# An antibody Fv against an ArsR-type helix-turn-helix protein

The binder covered a mostly helical surface of an HTH arsR-type domain-containing protein from unclassified Thermoplasmatales. The heavy chain of this antibody Fv faced a largely basic patch and a polar stretch of helix, while the light chain reached across to the neighbouring strands.

Target sequence: MQTQDVLGELNDYAGIFKLLGDPTRLHIMAILNLKELCVCELVELLSLSQSNISQHLAKLRSYSLVRERKEAQWIYYSINWERTTLLKEIMGLIRLDKDEIDAIMSFSRKDKCKI

Starting design: VH: EVQLQESGPSLVKPSQTLSLTCSVTGDSITSGFWSWIRKFPGNKLEYMGYIEDEEDTEYHPSLKSRISITRDTSKNQYYLQLNSVTTEDTATYYCASDGTDVWGAGTTVTVSS VL: DIVLTQSPATLSVTPGDSVSLSCRASQSVSNYLHWYQQKSHESPRLLIKYADTLESGIPSRFSGSGSGTDFTLSINSVETEDFGMYFCQQIKSEISTFGGGTKLEIK

The predicted pose of the binder on its target:
């Protein structure tokens, strides 16, 4: 019986819950659950400073909750579904209202995403 | 316009605790990231850590055993405590907002007997 | 731990010269790199964010380039007000790191 393996898994879950317990980070993840986006799009959707969004993303990256994809000079973020099966369960429960979903899904112009 | 200003002692004896205050105006510290950075003699900069909402903190690994960053949202102030200082902690200490977008003026702290 | 190495340590120039300052990262930081200026007795001032984006209010003689591990800050036609220290900062990490700085001084 390996109690350290159980404690390590529980510590990992606790860390994920702590990161997602921040309303802004949870909101970022909920948006990314719908669509891959760059920093400037998240800034526009959340009306927060670019530095604030970037620091939240750095925190999410440090725990491997998001993935980056470089396309030319742009960096796009998506959820790292391979991080843990717990993440799929958590994000499956989170709902945005219809107006916000419509705004996110209408975001399609890469030309607006300038760092 | 966000403004930050550091205050605290300019001289601290070795082995004591360095305590500094950052007073913030023009924005609320209840959200966002609020940081401490220091500059050593010789112009080396070190990002010491930050505090965010829910009093969640993150610290430079080399300082983690002796640093504490706290806040008082009713005063719109946040604080640095650095325990067990040595002469190597002599530096100019800055507070800064949101990934270092806005910096305070800095306060120089000398650690000597 | 991402180390940033700035070169040269000191650069002596005459006003009107054009210069380039180098920052090299020990591993890729993508475009997560900022440049700061610090004059004597002042706090650092953000010049360039995300490798190449000029901060509002900064003169256009400043520009940044690079990505990954190699970054350059360029000053076209140095003015007397530009003398001081220049630092790069990586913001890829949750706890960022700074380069050792380049001192720009009058020849």
């Amino acid at each position: 019986m390996q109690t350290q393996d159980v404690l390590g898994e529980l510590n990992d879950y606790a860390g994920i819950f702590k990161l997602l317990g921040d309303p802004t980070r949870l909101h970022i993840m909920a948006i990314l659950n719908l669509k891959e986006l760059c920093v400037c799009e998240l800034v526009e959707l959340l009306s927060l400073s670019q530095s604030n969004i970037s620091q939240h993303l750095a925190k999410l990256r440090s725990y491997s909750l998001v993935r980056e994809r470089k396309e030319a000079q742009w960096i796009y973020y998506s959820i790292n579904w391979e991080r843990t099966t717990l993440l799929k369960e958590i994000m499956g429960l989170i709902r945005l209202d219809k107006d916000e979903i419509d705004a996110i899904m209408s975001f399609s112009r890469k030309d607006k995403c300038k760092i | 316009e966000v403004q930050l200003q550091e205050s605290g002692p300019s001289l601290v004896k070795p082995s004591q605790t360095l305590s500094l205050t950052c007073s913030v105006t023009g924005d609320s510290i209840t959200s966002g990231f609020w940081s401490w950075i220091r500059k050593f003699p010789g112009n080396k900069l070190e990002y010491m850590g930050y505090i965010e909402d829910e009093e969640d903190t993150e610290y430079h690994p080399s300082l983690k055993s002796r640093i504490s960053i706290t806040r008082d949202t009713s005063k719109n102030q946040y604080y640095l405590q650095l325990n067990s200082v040595t002469t190597e902690d002599t530096a100019t200490y800055y507070c800064a907002s949101d990934g270092t977008d806005v910096w305070g003026a800095g306060t120089t702290v000398t650690v000597s007997s | 731990d991402i180390v940033l190495t700035q070169s040269p340590a000191t650069l002596s120039v005459t006003p009107g010269d054009s210069v380039s300052l180098s920052c090299r990262a020990s591993q890729s930081v993508s475009n997560y790199l900022h440049w700061y200026q610090q004059k004597s007795h002042e706090s650092p001032r953000l010049l360039i964010k995300y490798a190449d984006t000029l901060e509002s209010g900064i003169p256009s003689r400043f520009s940044g380039s690079g990505s990954g591990t190699d970054f350059t800050l360029s000053i076209n036609s140095v003015e007397t007000e530009d003398f001081g220290m220049y630092f790069c900062q990586q913001i890829k990490s949750e706890i960022s790191t700074f380069g050792g700085g380049t001192k720009l001084e009058i020849k």

All structures and binding effects here were computed, and only experiments could confirm them. Binder residues carry H: or L: for the heavy or light chain, target residues have no prefix, and numbering is sequential along each chain. Each step made one or more replacements in the running best and was compared with it.

## The central helix and its flanks

Step 1 combined H:F33L+L:K92R. The H:F33 ring had rested against Q55, H56 and K59, and L:K92 had hydrogen-bonded to R61 through its backbone. With this pair, predicted affinity for the target fell sharply, and the starting design remained the running best. The variant could not be placed reliably. Leucine may have covered the helix less well than a flat ring, but the two replacements were not separated.

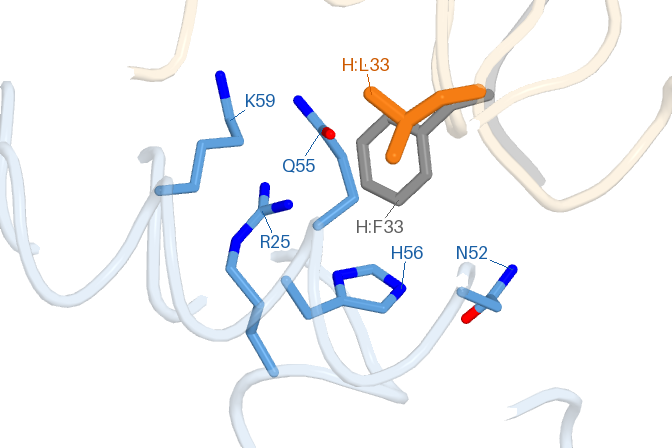
H:F33L laid onto the earlier design's pose, with the old side chain gray, the new one orange, and target residues R25, N52, Q55, H56 and K59 blue. Throughout, dashed lines are the polar contacts of just the one model drawn; the discussion ignores those that don't recur across predictions.

Step 2 made L:N31I, where the asparagine had only brushed Q73 and I75. The mutation left predicted affinity about the same and was not kept. Isoleucine settled against I75, H:D98 and H:D101 against S51, and the L:I91 backbone bonded to R61. These added contacts brought no evident benefit.

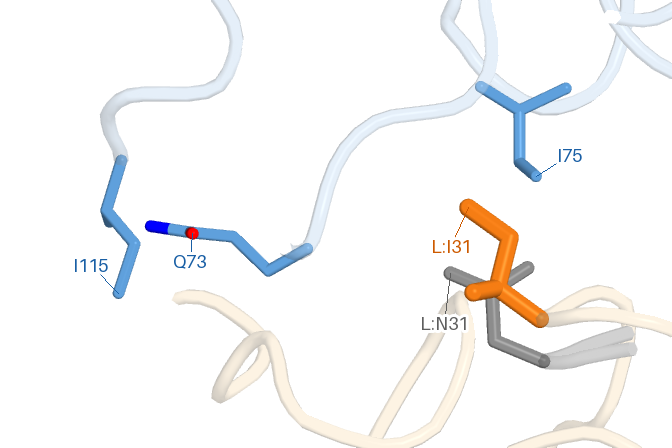
L:N31I beside target residues Q73, I75 and I115.

Step 3 paired H:D53H+L:S30V. H:D53 had sat close to the likewise negative D22, while L:S30 had grazed E68 and I75. The change helped predicted binding, and both replacements were carried forward. Histidine lay against D22 and P23, valine only skimmed I75, and H:D98 and H:D101 gained contact with S51. Relief of charge repulsion was a plausible reason, although neither replacement was tested alone.

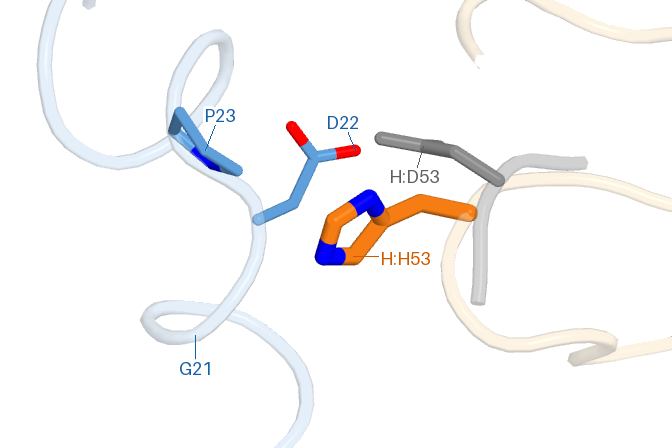
H:D53H beside target residues G21, D22 and P23.

## Around K59 and N52

Step 4, H:Y50F, removed a hydroxyl that had hydrogen-bonded to K59. Introducing it left modelled binding essentially intact, and the running best stood. Phenylalanine made only faint contact with Q55 and K59, but H:E58 formed a salt bridge to K59, possibly compensating. Elsewhere L:Y50 gained packing with S54, while L:N31 lost its contact with I75 and L:K49 its hold on Q50.

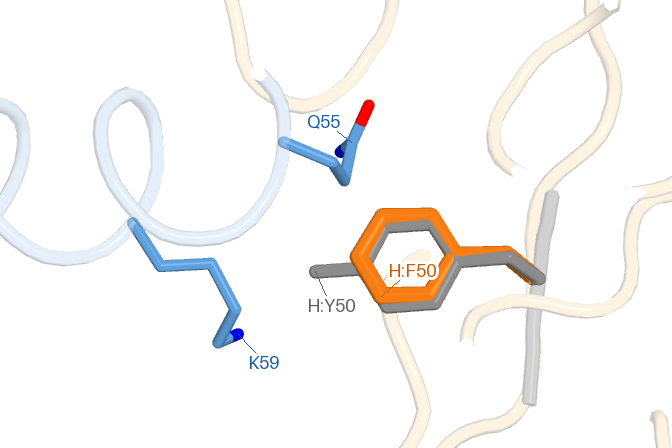
H:Y50F with target residues Q55 and K59.

Step 5 tried H:E52F+H:D98N+L:S93T. H:E52, though near D22, had formed salt bridges with R25 and K59. H:D98 had bonded to S49 and N52 and leaned on S51, whereas L:S93 had no lasting contact. With these replacements, computed affinity dropped steeply, and the set was discarded. No dependable pose emerged. Losing the carboxylate between two basic residues seemed the likeliest cause, though this step could not establish it.

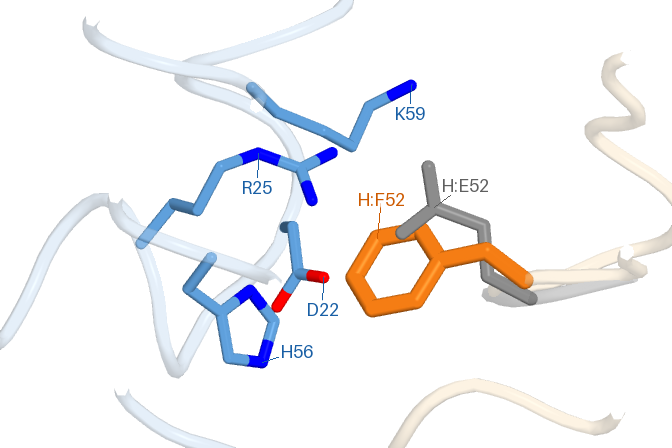
H:E52F laid onto the earlier design's pose, with target residues D22, R25, H56 and K59.

Step 6 made L:E94T. The glutamate had lain along K59 and S62, with a salt bridge to K59 and a backbone hydrogen bond to Q55. The mutation boosted predicted affinity and joined the running best. Threonine kept the backbone bond and fitted against A58 and K59. Since H:E52 and H:D56 already paired with K59, a compact side chain may have been worth more than another charge, which is costly to strip of water.

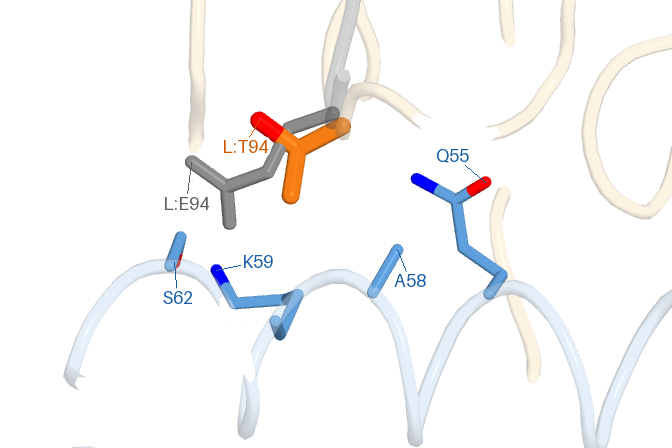
L:E94T among target residues Q55, A58, K59 and S62.

Step 7 combined H:Y50L+H:D98R. The tyrosine had bonded to K59, and the aspartate had touched S51 and bonded to N52. The change badly hurt modelled binding and was dropped. The complex was too uncertain for contacts to be read. A long, positive arginine may have suited this small polar site poorly, and losing the ring of H:Y50 could also have mattered.

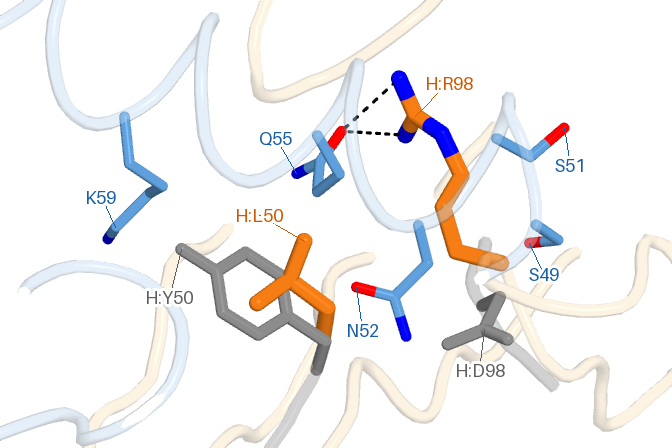
H:Y50L+H:D98R with target residues S49, S51, N52, Q55 and K59.

Step 8 tried H:Y50N+H:D98L+L:S93Y, altering the same partners of K59, S51 and N52, plus a serine that had grazed A58. Introducing these greatly lowered predicted binding, and none was kept. All made only glancing contact: H:N50 with Q55, H:L98 with S49, S51 and N52, and L:Y93 with A58 and R61. H:E58 gained a salt bridge to K59. Leucine's side chain could not bond to N52, which offered one possible explanation.

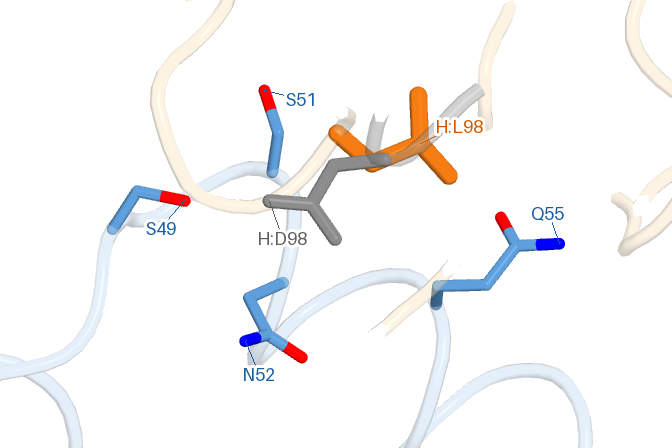
H:D98L beside target residues S49, S51, N52 and Q55.

## The helix face from Q55 to K59

Step 9, H:F33Y, added a hydroxyl to the ring that had covered Q55, H56 and K59. With this replacement, expected affinity fell a long way, so phenylalanine stayed. Tyrosine hydrogen-bonded to R25 and H56 and still lay on Q55 and H56, but both it and H:E52 lost their packing against K59. Accommodating the hydroxyl probably disturbed the fit more than the new bonds repaid.

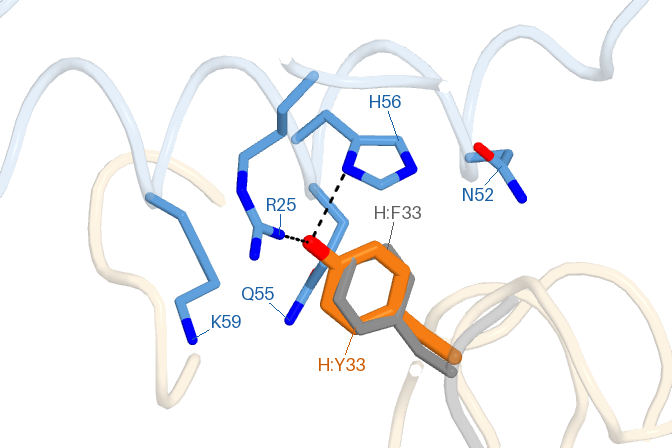
H:F33Y among target residues R25, N52, Q55, H56 and K59.

Step 10 made L:S93T, at the serine that had just reached A58. The mutation spared predicted affinity without improving it and was not adopted. Threonine met A58 just as lightly, suggesting that its extra methyl group had little to engage.

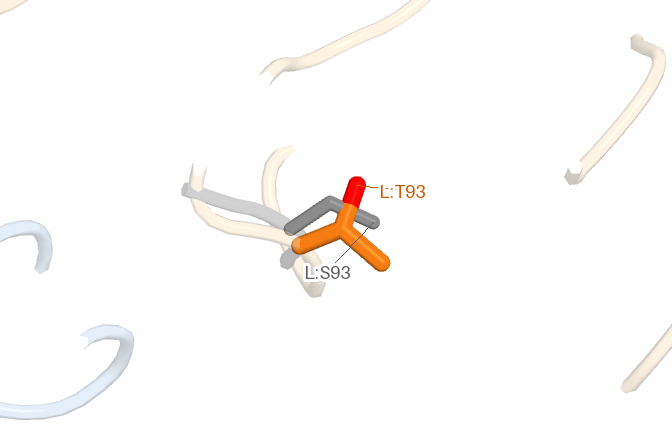
L:S93T, with no target residue near enough to be drawn.

Step 11, H:F33G, removed the side chain that had rested on Q55, H56 and K59. The change severely hurt computed binding and was rejected. The binder found no convincing position. Glycine presumably left the helix face uncovered and may also have loosened the loop.

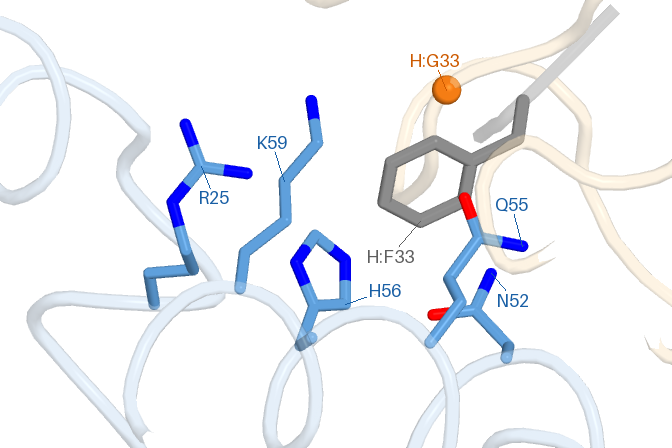
H:F33G with target residues R25, N52, Q55, H56 and K59.

Step 12 paired H:F33L+H:E52P, replacing that same ring and the glutamate that had bridged R25 and K59. Introducing both lowered predicted binding drastically, and the running best was unchanged. Again the pose was unresolved. Lost ring packing, lost charge pairing and proline's constraint on the backbone could each have contributed.

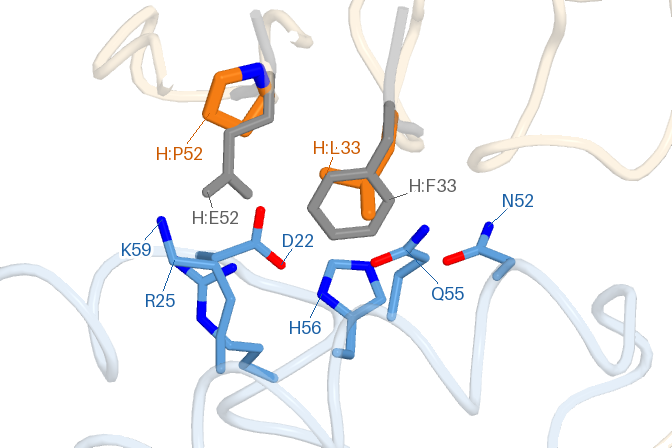
H:F33L+H:E52P with target residues D22, R25, N52, Q55, H56 and K59.

## The acidic residues of the binder

Step 13 combined H:D101E+L:V30S+L:T94E, the latter two restoring starting residues. H:D101 had lain against S51, L:V30 had skimmed I75, and L:T94 had met A58 and K59 while its backbone bonded to Q55. With this set, modelled affinity fell sharply, and it was set aside. H:E101 gained a hydrogen bond to S51, and L:S30 brushed E68 and I75. L:E94 paired with K59 and bonded to S62 but lacked the backbone bond to Q55. Undoing step 6 probably explained some of the loss, though the shares remained unknown.

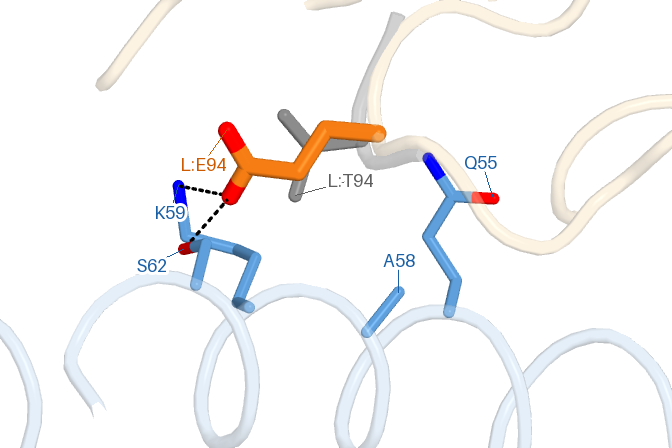
L:T94E among target residues Q55, A58, K59 and S62.

Step 14 tried H:D56S+L:V30F. The aspartate had formed salt bridges with K18 and K59, and the valine had lightly met I75. The double mutation compromised predicted affinity and was not retained. Serine scarcely reached K18, while phenylalanine lay against E68 and I75 and H:E58 paired with K59. The lost salt bridges may have outweighed those gains, although the larger ring could have carried its own cost.

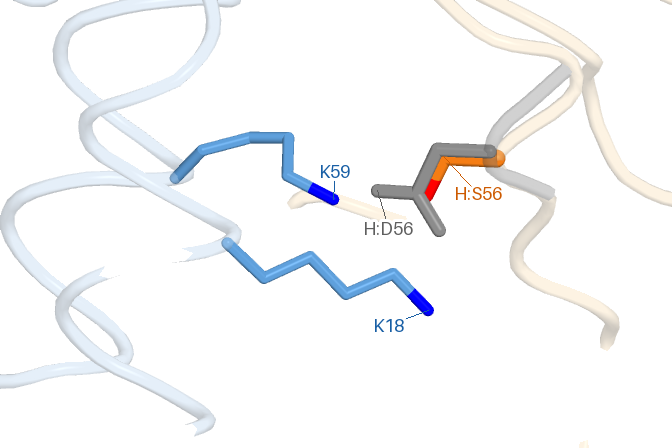
H:D56S beside target residues K18 and K59.

Step 15 made H:E52G alone, at the glutamate near D22 that had paired with R25 and K59. The change greatly hurt predicted binding, and glutamate stayed. No trustworthy pose was obtained. Together with steps 5 and 12, this suggested that its salt bridges far outweighed any repulsion from D22.

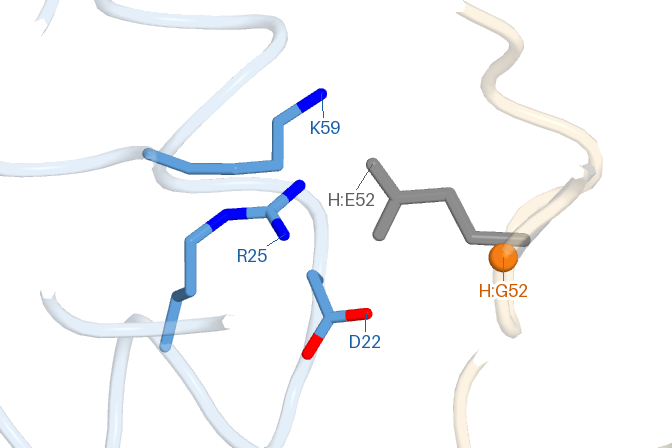
H:E52G laid onto the earlier design's pose, with target residues D22, R25 and K59.

## The polar stretch and the strand edge

Step 16 combined H:Y50F+H:D98N+L:Y50N. H:Y50 had bonded to K59, H:D98 had touched S51 and bonded to N52, and L:Y50 had leaned on Q50 and bonded to S54. Introducing the three raised predicted binding, and all were carried forward. H:N98 preserved the bond to N52, H:F50 grazed Q55 and K59, L:N50 just reached Q50, and H:E58 paired with K59. The contacts did not clearly explain the gain. H:Y50F alone had been neutral earlier, which pointed to the other replacements or to the combination. One possibility was that a neutral amide was easier to bury beside N52 than a carboxylate.

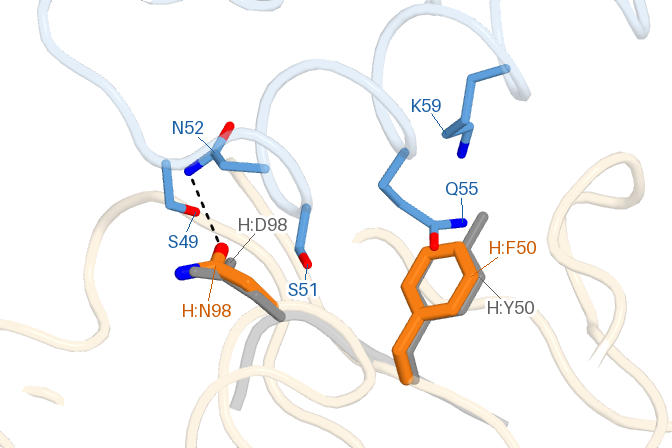
H:Y50F+H:D98N with target residues S49, S51, N52, Q55 and K59.

Step 17 tried H:E55D+H:G99F+L:K92Y. Neither heavy-chain residue had contacted the target consistently, and the L:K92 backbone had bonded to R61. With these replacements, predicted affinity stayed about where it was, and they were not adopted. H:D55 remained out of contact, H:F99 met Q55 and bonded to it through its backbone, H:Y47 also bonded to Q55, and H:N98 touched S51. L:Y92 kept the backbone bond, lay against R61 and E68 and bonded to E68. However, L:Y32 lost that same packing and its E68 bond, so one tyrosine seemed largely to have taken over from another.

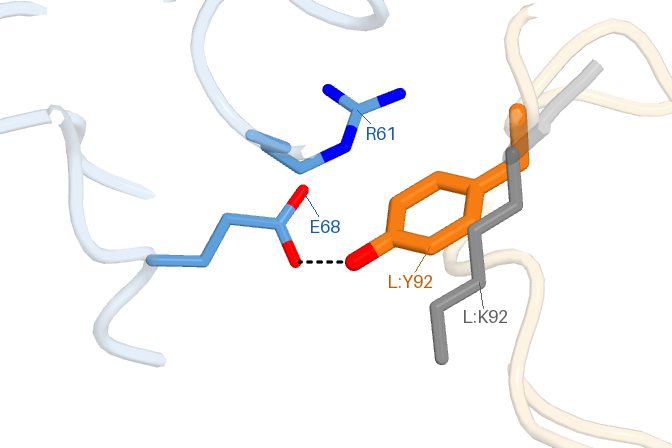
L:K92Y beside target residues R61 and E68.

## The whole interface

The overall best design came from step 16 and was predicted to bind far better than the start, with a confidently modelled interface. It carried H:Y50F+H:D53H+H:D98N+L:S30V+L:Y50N+L:E94T.

Final design: VH: EVQLQESGPSLVKPSQTLSLTCSVTGDSITSGFWSWIRKFPGNKLEYMGFIEHEEDTEYHPSLKSRISITRDTSKNQYYLQLNSVTTEDTATYYCASNGTDVWGAGTTVTVSS VL: DIVLTQSPATLSVTPGDSVSLSCRASQSVVNYLHWYQQKSHESPRLLIKNADTLESGIPSRFSGSGSGTDFTLSINSVETEDFGMYFCQQIKSTISTFGGGTKLEIK

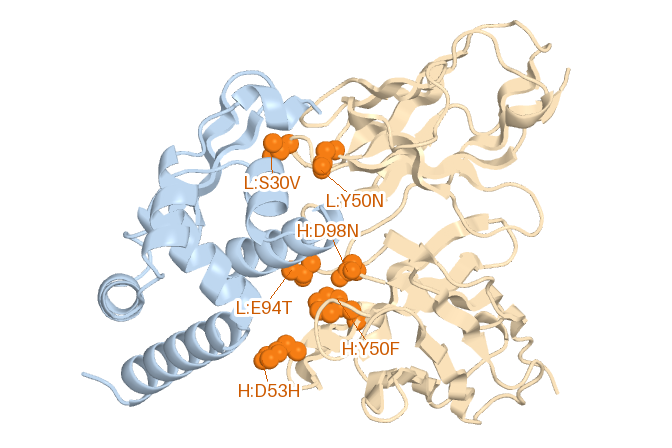
The whole final complex, with the target pale blue, the binder pale orange, and side chains that differ from the start as orange spheres.

The predictions favored phenylalanine at H:33, covering Q55, H56 and K59, next to glutamate at H:52, bridging R25 and K59. Aspartate at H:56 appeared to support this core by pairing with K18 and K59. Acidic residues were not preferred everywhere, however. Compact threonine outperformed glutamate at L:94, and the favored combinations placed histidine at H:53 beside D22 and asparagine at H:98 against N52.

Further out, H:D101 bonded to S49 and S51, while L:Y32 engaged R61, E68, I75 and Y77, although neither was tested alone. Added bulk at L:31 or L:92 brought no evident gain. The predictions argued against shrinking or hydroxylating the H:33 ring and against removing the acids facing the basic patch. Less certainly, they also disfavored combining a nonaromatic H:50 with a bulky or hydrophobic H:98, a position best served by a short side chain able to hydrogen-bond to N52.